# Designing a minibinder for carbonic anhydrase

Our target is carbonic anhydrase, with this sequence: MYCTLICCMDGRFNMAVNEYIRVKYGYVYVDTITDAGPVSKIINESYLKDIEDKIVLISVRKHKSDHLFIAGHHDCAGCPVDDDTQKGYIEEAVDILKKDLKDIKVTGIFIDGDFNIKVVKEV

We start from this minibinder: GNEAEIEALQAILDEFAEMVRILFRMIHELQGGDPELIARLEQMIATIRHMADEIHEIMERLRQQ

Predicted starting complex, target first:
């Protein structure tokens, strides 16, 4: 079973989020799309189209992914804002992605500097 | 059905996910330290993942009863 994960390329956090998702939700494979701070870029229309093409054409259509995760993290160089502001960006990103991808579940996650993982929003 | 059993197994998986999170935090805090200790923590994560895979398979079988 496949799910899809959008997360930062930062190796401190992306392995932890990947394993957390696999253990908690039982997905065998996590199609992982990384970038420098992708959470803050979702509001950009050309970026959104590019990332959604990857989600839809490969992860959803070919791999049958039924669940999309977007994860932000503490101290992100590509999203240099405080934690509460980043959580707000995550909520907005979840809403944007769900509006375009209505048939799949969308979950926003924040991992803090102590590696506490919080579900910020899920639709 | 088997909803109570599935719910109990999901609670175990939630605890396993918390254990994995804590182990990654410990590895992060030990950066630059003893590589054998870090490798043991990584093996604990792999062991937890394997147990979680078994639990998910059991849950799937229970859903099909």
């Amino acid at each position: 079973m496949y799910c899809t994960l959008i997360c930062c390329m930062d190796g401190r956090f992306n392995m932890a989020v990947n394993e957390y998702i696999r253990v908690k939700y039982g997905y065998v494979y996590v199609d992982t799309i990384t970038d420098a701070g992708p959470v803050s870029k979702i509001i950009n229309e050309s970026y959104l189209k590019d990332i959604e093409d990857k989600i839809v054409l490969i992860s959803v259509r070919k791999h049958k992914s039924d669940h999309l995760f977007i994860a932000g993290h503490h101290d992100c160089a590509g999203c240099p804002v405080d934690d509460d502001t980043q959580k707000g960006y995550i909520e907005e990103a979840v809403d944007i992605l769900k509006k375009d991808l209505k048939d799949i579940k969308v979950t926003g996650i924040f991992i803090d500097g102590d590696f506490n993982i919080k579900v910020v929003k899920e639709v | 059905g088997n909803e109570a059993e599935i719910e109990a197994l999901q609670a175990i998986l939630d605890e396993f996910a918390e254990m994995v999170r804590i182990l990654f935090r410990m590895i992060h805090e030990l950066q630059g330290g003893d590589p054998e200790l870090i490798a043991r923590l990584e093996q604990m994560i792999a062991t937890i993942r394997h147990m979680a895979d078994e639990i998910h398979e059991i849950m799937e079988r229970l859903r099909q009863q």

Every structure and outcome we discuss comes from computer predictions evaluated at the interface, and none has been measured.

## Round 1: Arg25Val

Let's begin in the binder's first helix, where Arg25 rests against the target's Asp114 and Phe115. We replace it with valine.

Predicted binding is essentially unchanged, so we keep the starting design. Valine still reaches Phe115 but loses Asp114, which suggests that the contact with the aspartate contributes little.

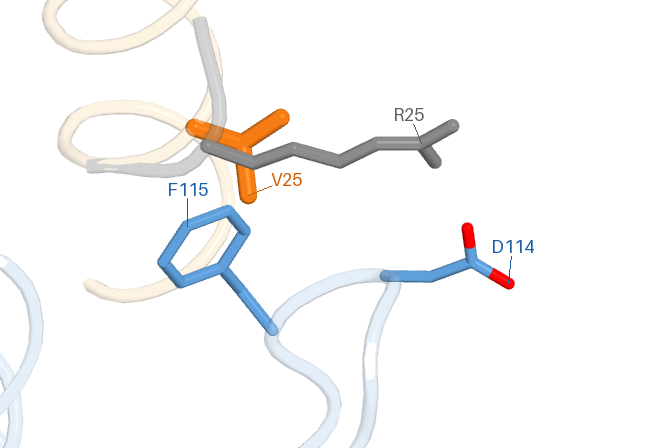
Arg25Val beside the target's Asp114 and Phe115, with the old side chain in gray, the new one in orange and target residues in blue. These views use one predicted model apiece and draw its polar contacts as dashes; some don't hold up in repeat predictions, and the text doesn't count them.

## Round 2: Phe24Val

Next door, the binder's Phe24 lies across the target's Met15, Ala16, Glu19 and Phe115. We try valine here too.

Predicted binding is far weaker, and we keep phenylalanine. The variant has no reliable bound structure, so we can't inspect its contacts. Valine is probably too short to span the surface the ring covers, and its branching near the backbone is less comfortable in a helix.

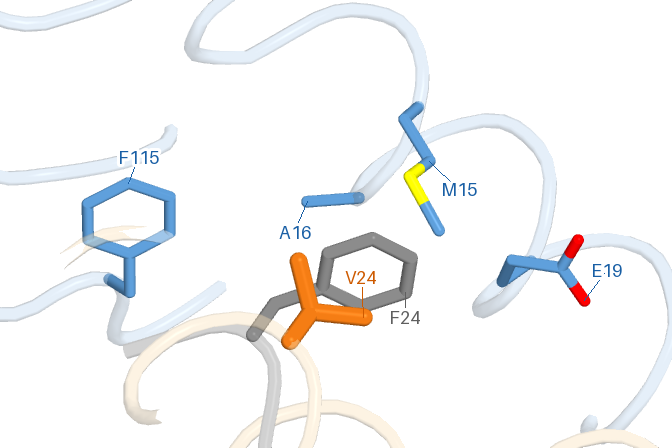
Phe24Val with the target's Met15, Ala16, Glu19 and Phe115.

## Round 3: Glu18Asp

Glu18, also in the first helix, makes no lasting contact with the target. Aspartate keeps its charge and shortens it by one carbon.

Computed binding goes up, and this becomes the best design so far. Asp18 doesn't engage the target either, but its neighbor Ala17 now touches the target's Val23. The helix may settle a little differently, though the contacts offer no firm explanation.

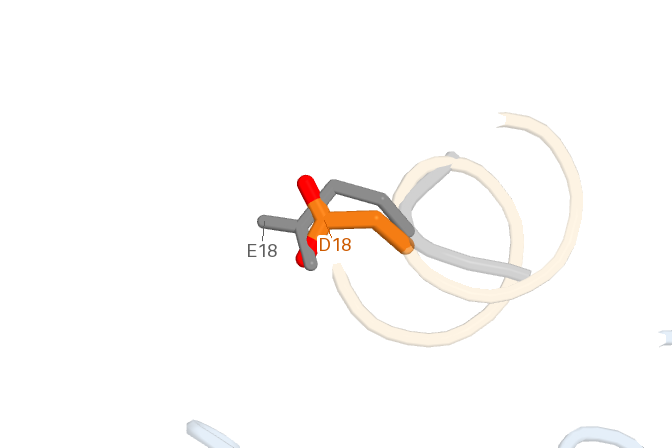
Glu18Asp, with no target residue close enough to draw.

## Round 4: Phe16Trp

The binder's Phe16 only grazes the target's Val23. What happens with the larger ring of tryptophan?

Predicted binding holds level, and we leave the mutation behind. Tryptophan merely brushes Val23 as well, while the binder's Ile48 gains a contact with that valine. Extra bulk at this edge of the interface seems tolerated but unrewarded.

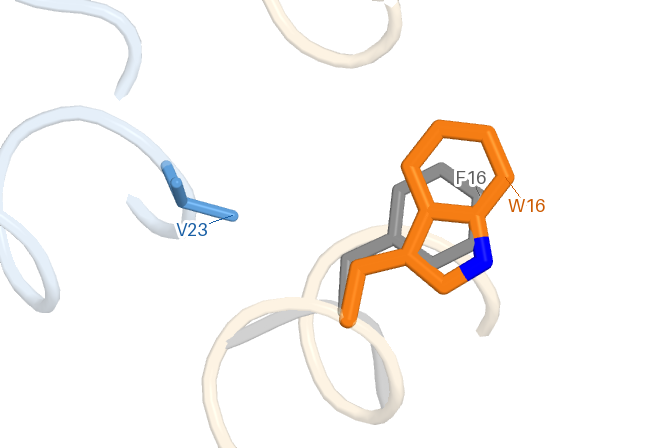
Phe16Trp near the target's Val23.

## Round 5: Arg21Leu

The binder's Arg21 lies against the target's Asn116 and Ile117 and forms a hydrogen bond with the asparagine. Leucine has neither its charge nor its hydrogen-bonding groups.

The variant is a much better predicted binder and takes over as the best design so far. Leu21 gives up Asn116, keeps Ile117 and nestles against the target's Ala16 and Tyr20. Elsewhere, the binder's His28 loses touch with the target's Arg12.

Notice how nonpolar leucine's new neighbors are. Covering them with a compact hydrocarbon side chain is probably worth more than the hydrogen bond, especially since arginine's charged tip is costly to pull away from water.

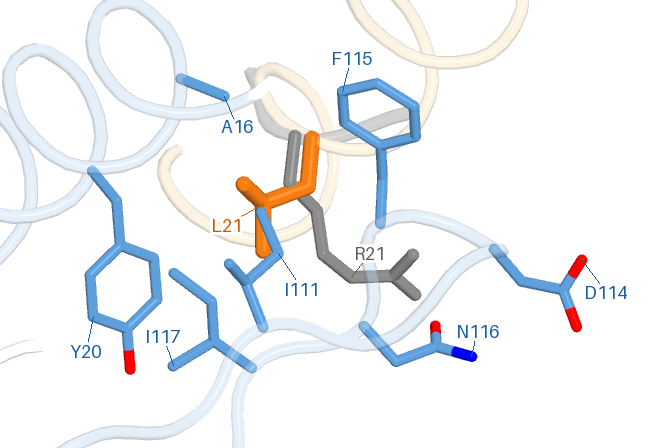
Arg21Leu among target residues including Ala16, Tyr20, Phe115, Asn116 and Ile117.

## Round 6: Leu13Met + Leu21Asp + Ala52Asp

Now we make three mutations together. In the first helix, Leu13 skims the target's Val23 and Lys24, and Leu21 sits against the target's Ala16, Tyr20 and Ile117. In the second, Ala52 meets Val23.

Computed binding drops sharply, so we keep none of them. No dependable bound structure emerges. Both aspartates put a negative charge against nonpolar surface, which makes them likelier culprits than the conservative methionine, but we can't separate the three effects.

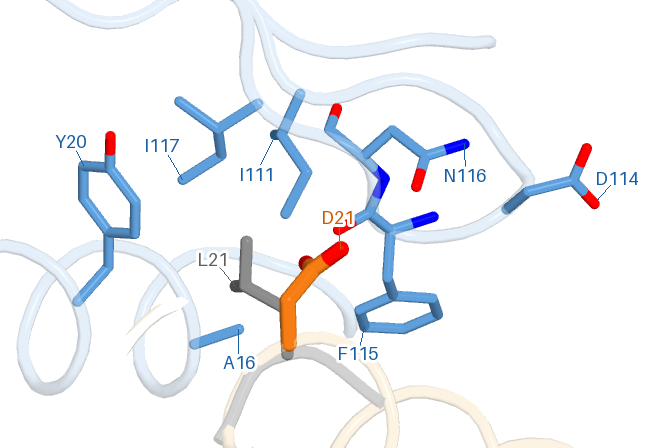
Leu21Asp, with the variant laid onto the earlier design's pose, near the target's Ala16, Tyr20, Phe115 and Ile117.

## Round 7: Leu37Val

Leu37 belongs to the binder's second helix and has no persistent contact with the target. We shorten it to valine.

Predicted binding stays about where it is, and leucine remains. Valine is likewise clear of the target, so the interface presumably has little to respond to.

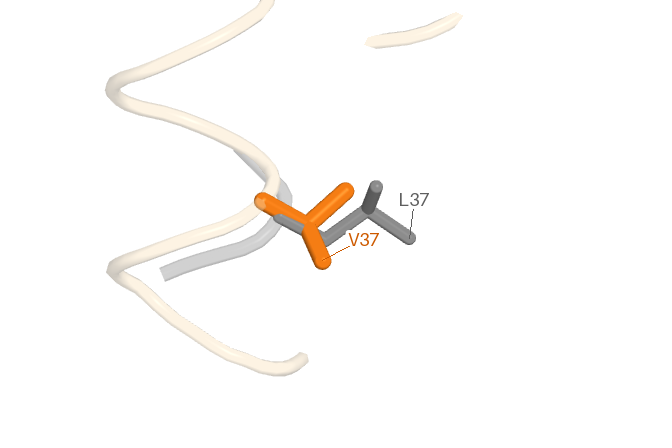
Leu37Val, with no target residue within drawing range.

## Round 8: Ala4Glu

Near the binder's amino terminus, Ala4 is also off the interface. Glutamate adds a negative charge there.

This is expected neither to help nor to hurt, and we keep alanine. Glu4 finds no partner on the target. The binder's His28 regains its contact with the target's Arg12, apparently too small a change to matter.

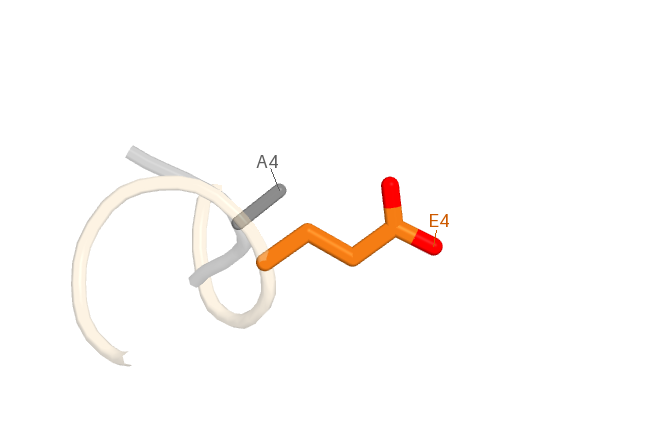
Ala4Glu, with no target residue near enough to show.

## Round 9: Phe16Leu + Phe24Tyr + Asp53Asn

Here, the binder's Phe16 grazes the target's Val23, while Phe24 covers the target's Met15, Ala16, Glu19 and Phe115. Asp53, in the second helix, has no regular partner across the interface.

Predicted binding is stronger, and all three mutations enter the best design so far. Tyr24 covers the same residues as phenylalanine, Leu16 still just brushes Val23, and Asn53 stays off the target. Around them, the binder's Val20 now meets the target's Glu19, Leu21 reaches Phe115, and His28 again touches Arg12.

The interface may be fitting together more closely, but no single mutation can take the credit. We can say that an aromatic ring at position 24 is compatible with this surface, with or without a hydroxyl.

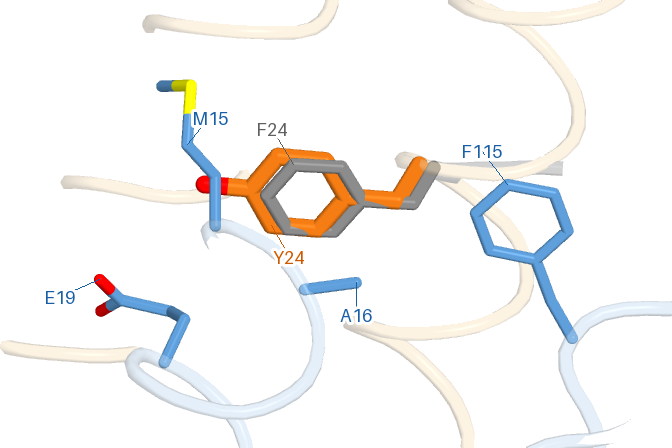
Phe24Tyr against the target's Met15, Ala16, Glu19 and Phe115.

## Round 10: Glu7Arg + Ala8Glu + Leu37Val

These mutations reverse one charge and add another early in the first helix, and revisit valine at position 37. None of the original residues makes a sustained contact with the target.

Computed binding hardly moves, and we carry none of them forward. The replacements also stay off the interface, so the new charges probably just face water.

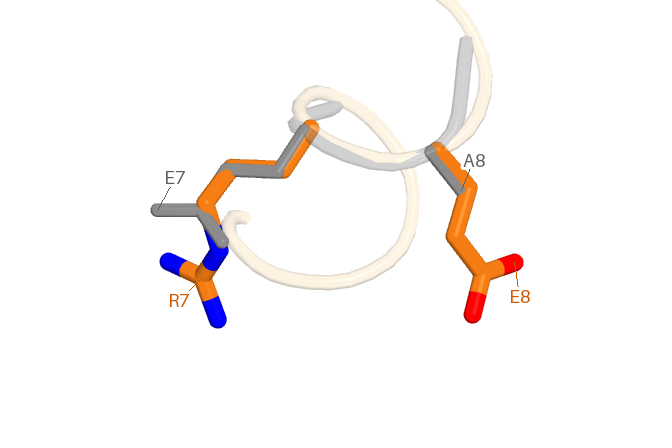
Glu7Arg and Ala8Glu, with no target residue close enough to draw.

## Round 11: Ala17Ile + Arg25Lys + Ile48Val

The binder's Ala17 sits against the target's Tyr20, Val23 and Lys24. Arg25 rests on the target's Asp114 and Phe115, and Ile48, from the second helix, touches Val23.

This combination is a far poorer predicted binder, and we drop it. Ile17 has the same neighbors as alanine, and Lys25 keeps arginine's partners while adding a salt bridge to Asp114. Val48 no longer reaches Val23, though the binder's Leu13 now does.

But look at the losses nearby. The binder's Gln10 loses its hydrogen bond to the backbone of the target's Lys24, Asp14 loses its salt bridge with that lysine, and Leu21 slips off the target's Ala16. Isoleucine may be too bulky for alanine's niche, wedging the helix outward. With three mutations at once, that remains an inference.

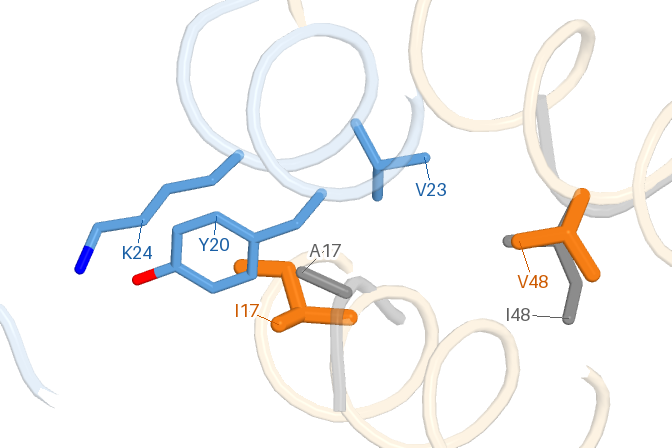
Ala17Ile and Ile48Val near the target's Tyr20, Val23 and Lys24.

## Round 12: Ala46Pro

Ala46 lies within the binder's second helix and makes no stable contact with the target. We substitute proline.

The mutation is expected to hurt binding, so alanine stays. Pro46 doesn't engage the target, yet the binder's Gln10 loses its hydrogen bond to the target's Lys24, and Leu21 loses Phe115. Proline cannot donate the backbone hydrogen bond a helix relies on, so a distortion here may carry through to the first helix.

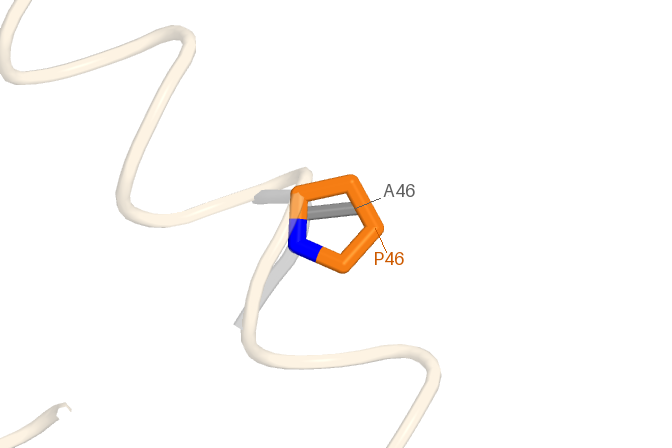
Ala46Pro, with no target residue within drawing range.

## Round 13: Asp14Ile

The binder's Asp14 forms a salt bridge with the target's Lys24. Isoleucine trades that charge for a nonpolar side chain.

Predicted binding is weaker, and we keep aspartate. Ile14 makes only glancing contact with the lysine, and the binder's Gln10 again loses its backbone hydrogen bond. Compare this with position 21, where leucine finds nonpolar surface to cover. Here the partner is charged, and isoleucine seems to offer nothing in place of the salt bridge.

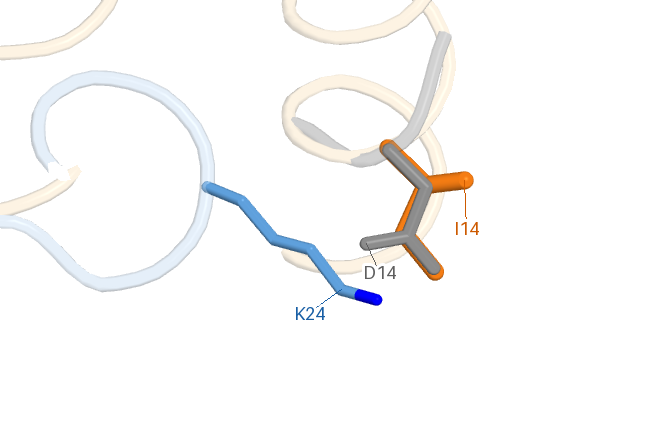
Asp14Ile beside the target's Lys24.

## Round 14: Thr47Asp

Thr47, in the second helix, has no lasting partner on the target. We give it a negative charge with aspartate.

Computed binding is much the same, and threonine stays. Asp47 remains off the interface. The binder's Arg25 gains a salt bridge with the target's Asp114, another sign that this pairing may count for little.

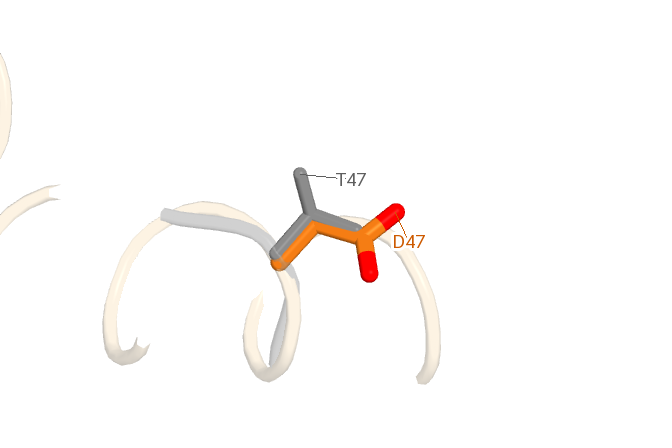
Thr47Asp, with no target residue near enough to show.

## Round 15: Leu30Ala

Toward the end of the first helix, Leu30 makes no regular contact with the target. We trim it to alanine.

The variant is a comparable predicted binder, and we don't adopt it. Alanine is clear of the target too, so the missing bulk apparently isn't needed at the interface.

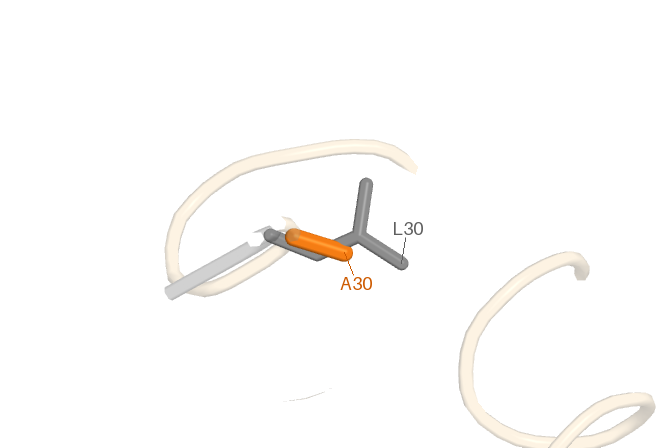
Leu30Ala, with no target residue close enough to draw.

## Round 16: Arg49Phe

Arg49, in the binder's second helix, has mixed surroundings. It lies against the target's Glu19 and forms a salt bridge with it, but is also near the like-charged Arg22. We replace it with phenylalanine.

Computed binding goes down, so we retain arginine. Phe49 rests on Arg22 but loses Glu19, and the binder's Ile45 lets go of that glutamate too. The attraction to Glu19 probably outweighs any repulsion from Arg22.

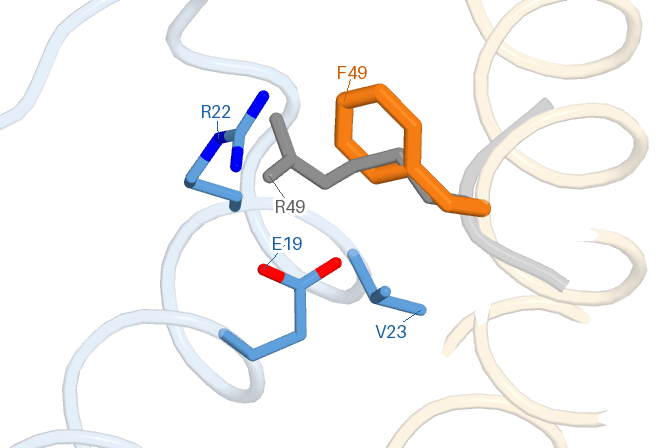
Arg49Phe near the target's Glu19, Arg22 and Val23.

## Round 17: Ile22Thr

The binder's Ile22 is next to Leu21 in sequence but has no sustained target contact of its own. Threonine makes it smaller and more polar.

Predicted binding shows no real change, and isoleucine stays. Thr22 doesn't engage the target either, presumably because the turn of the helix points it elsewhere.

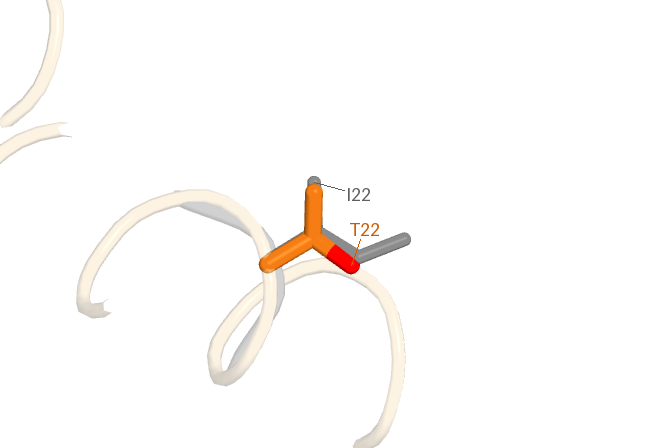
Ile22Thr, with no target residue within drawing range.

## What this target wants from a binder

The best design overall comes from round 9 and carries Phe16Leu + Glu18Asp + Arg21Leu + Phe24Tyr + Asp53Asn. Its modelled interface is confident, and its predicted binding is far stronger than at the start.

Here is its sequence: GNEAEIEALQAILDELADMVLILYRMIHELQGGDPELIARLEQMIATIRHMANEIHEIMERLRQQ

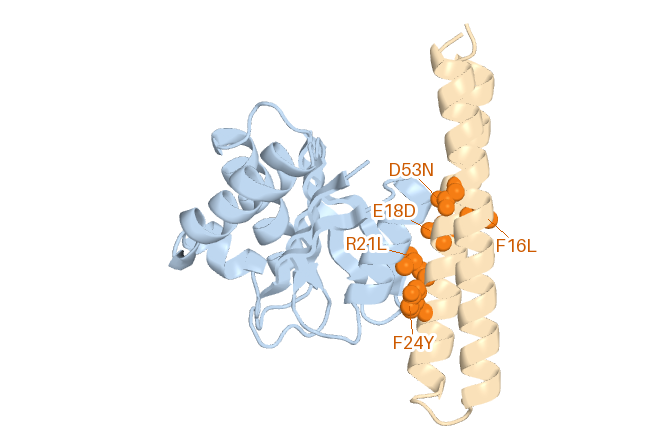
The final complex, with the target in pale blue, the binder in pale orange and side chains that differ from the start as orange spheres.

So what do the predictions favor? At the center, they favor nonpolar coverage of the target surface around Met15, Ala16, Tyr20, Phe115 and Ile117. That means a side chain like leucine at binder position 21 and a large aromatic ring at 24. A small residue at 17 also looks preferable, though it is only tested alongside other mutations.

Around that center, they favor matching the target's charges, with the binder's Asp14 facing Lys24 and Arg49 facing Glu19. The binder's Gln10 and His56 add hydrogen bonds to the target's backbone, Ile48 and Ala52 cover its Val23, and His28 meets its Arg12 and Phe115. Positions 16 and 25 appear more forgiving, as do most tested positions off the interface.

Finally, the predictions argue against shrinking the ring at 24, replacing either of those salt-bridging residues with a nonpolar one, or putting proline inside the second helix. More tentatively, they favor keeping charge away from positions 21 and 52, where the binder meets nonpolar surface on the target.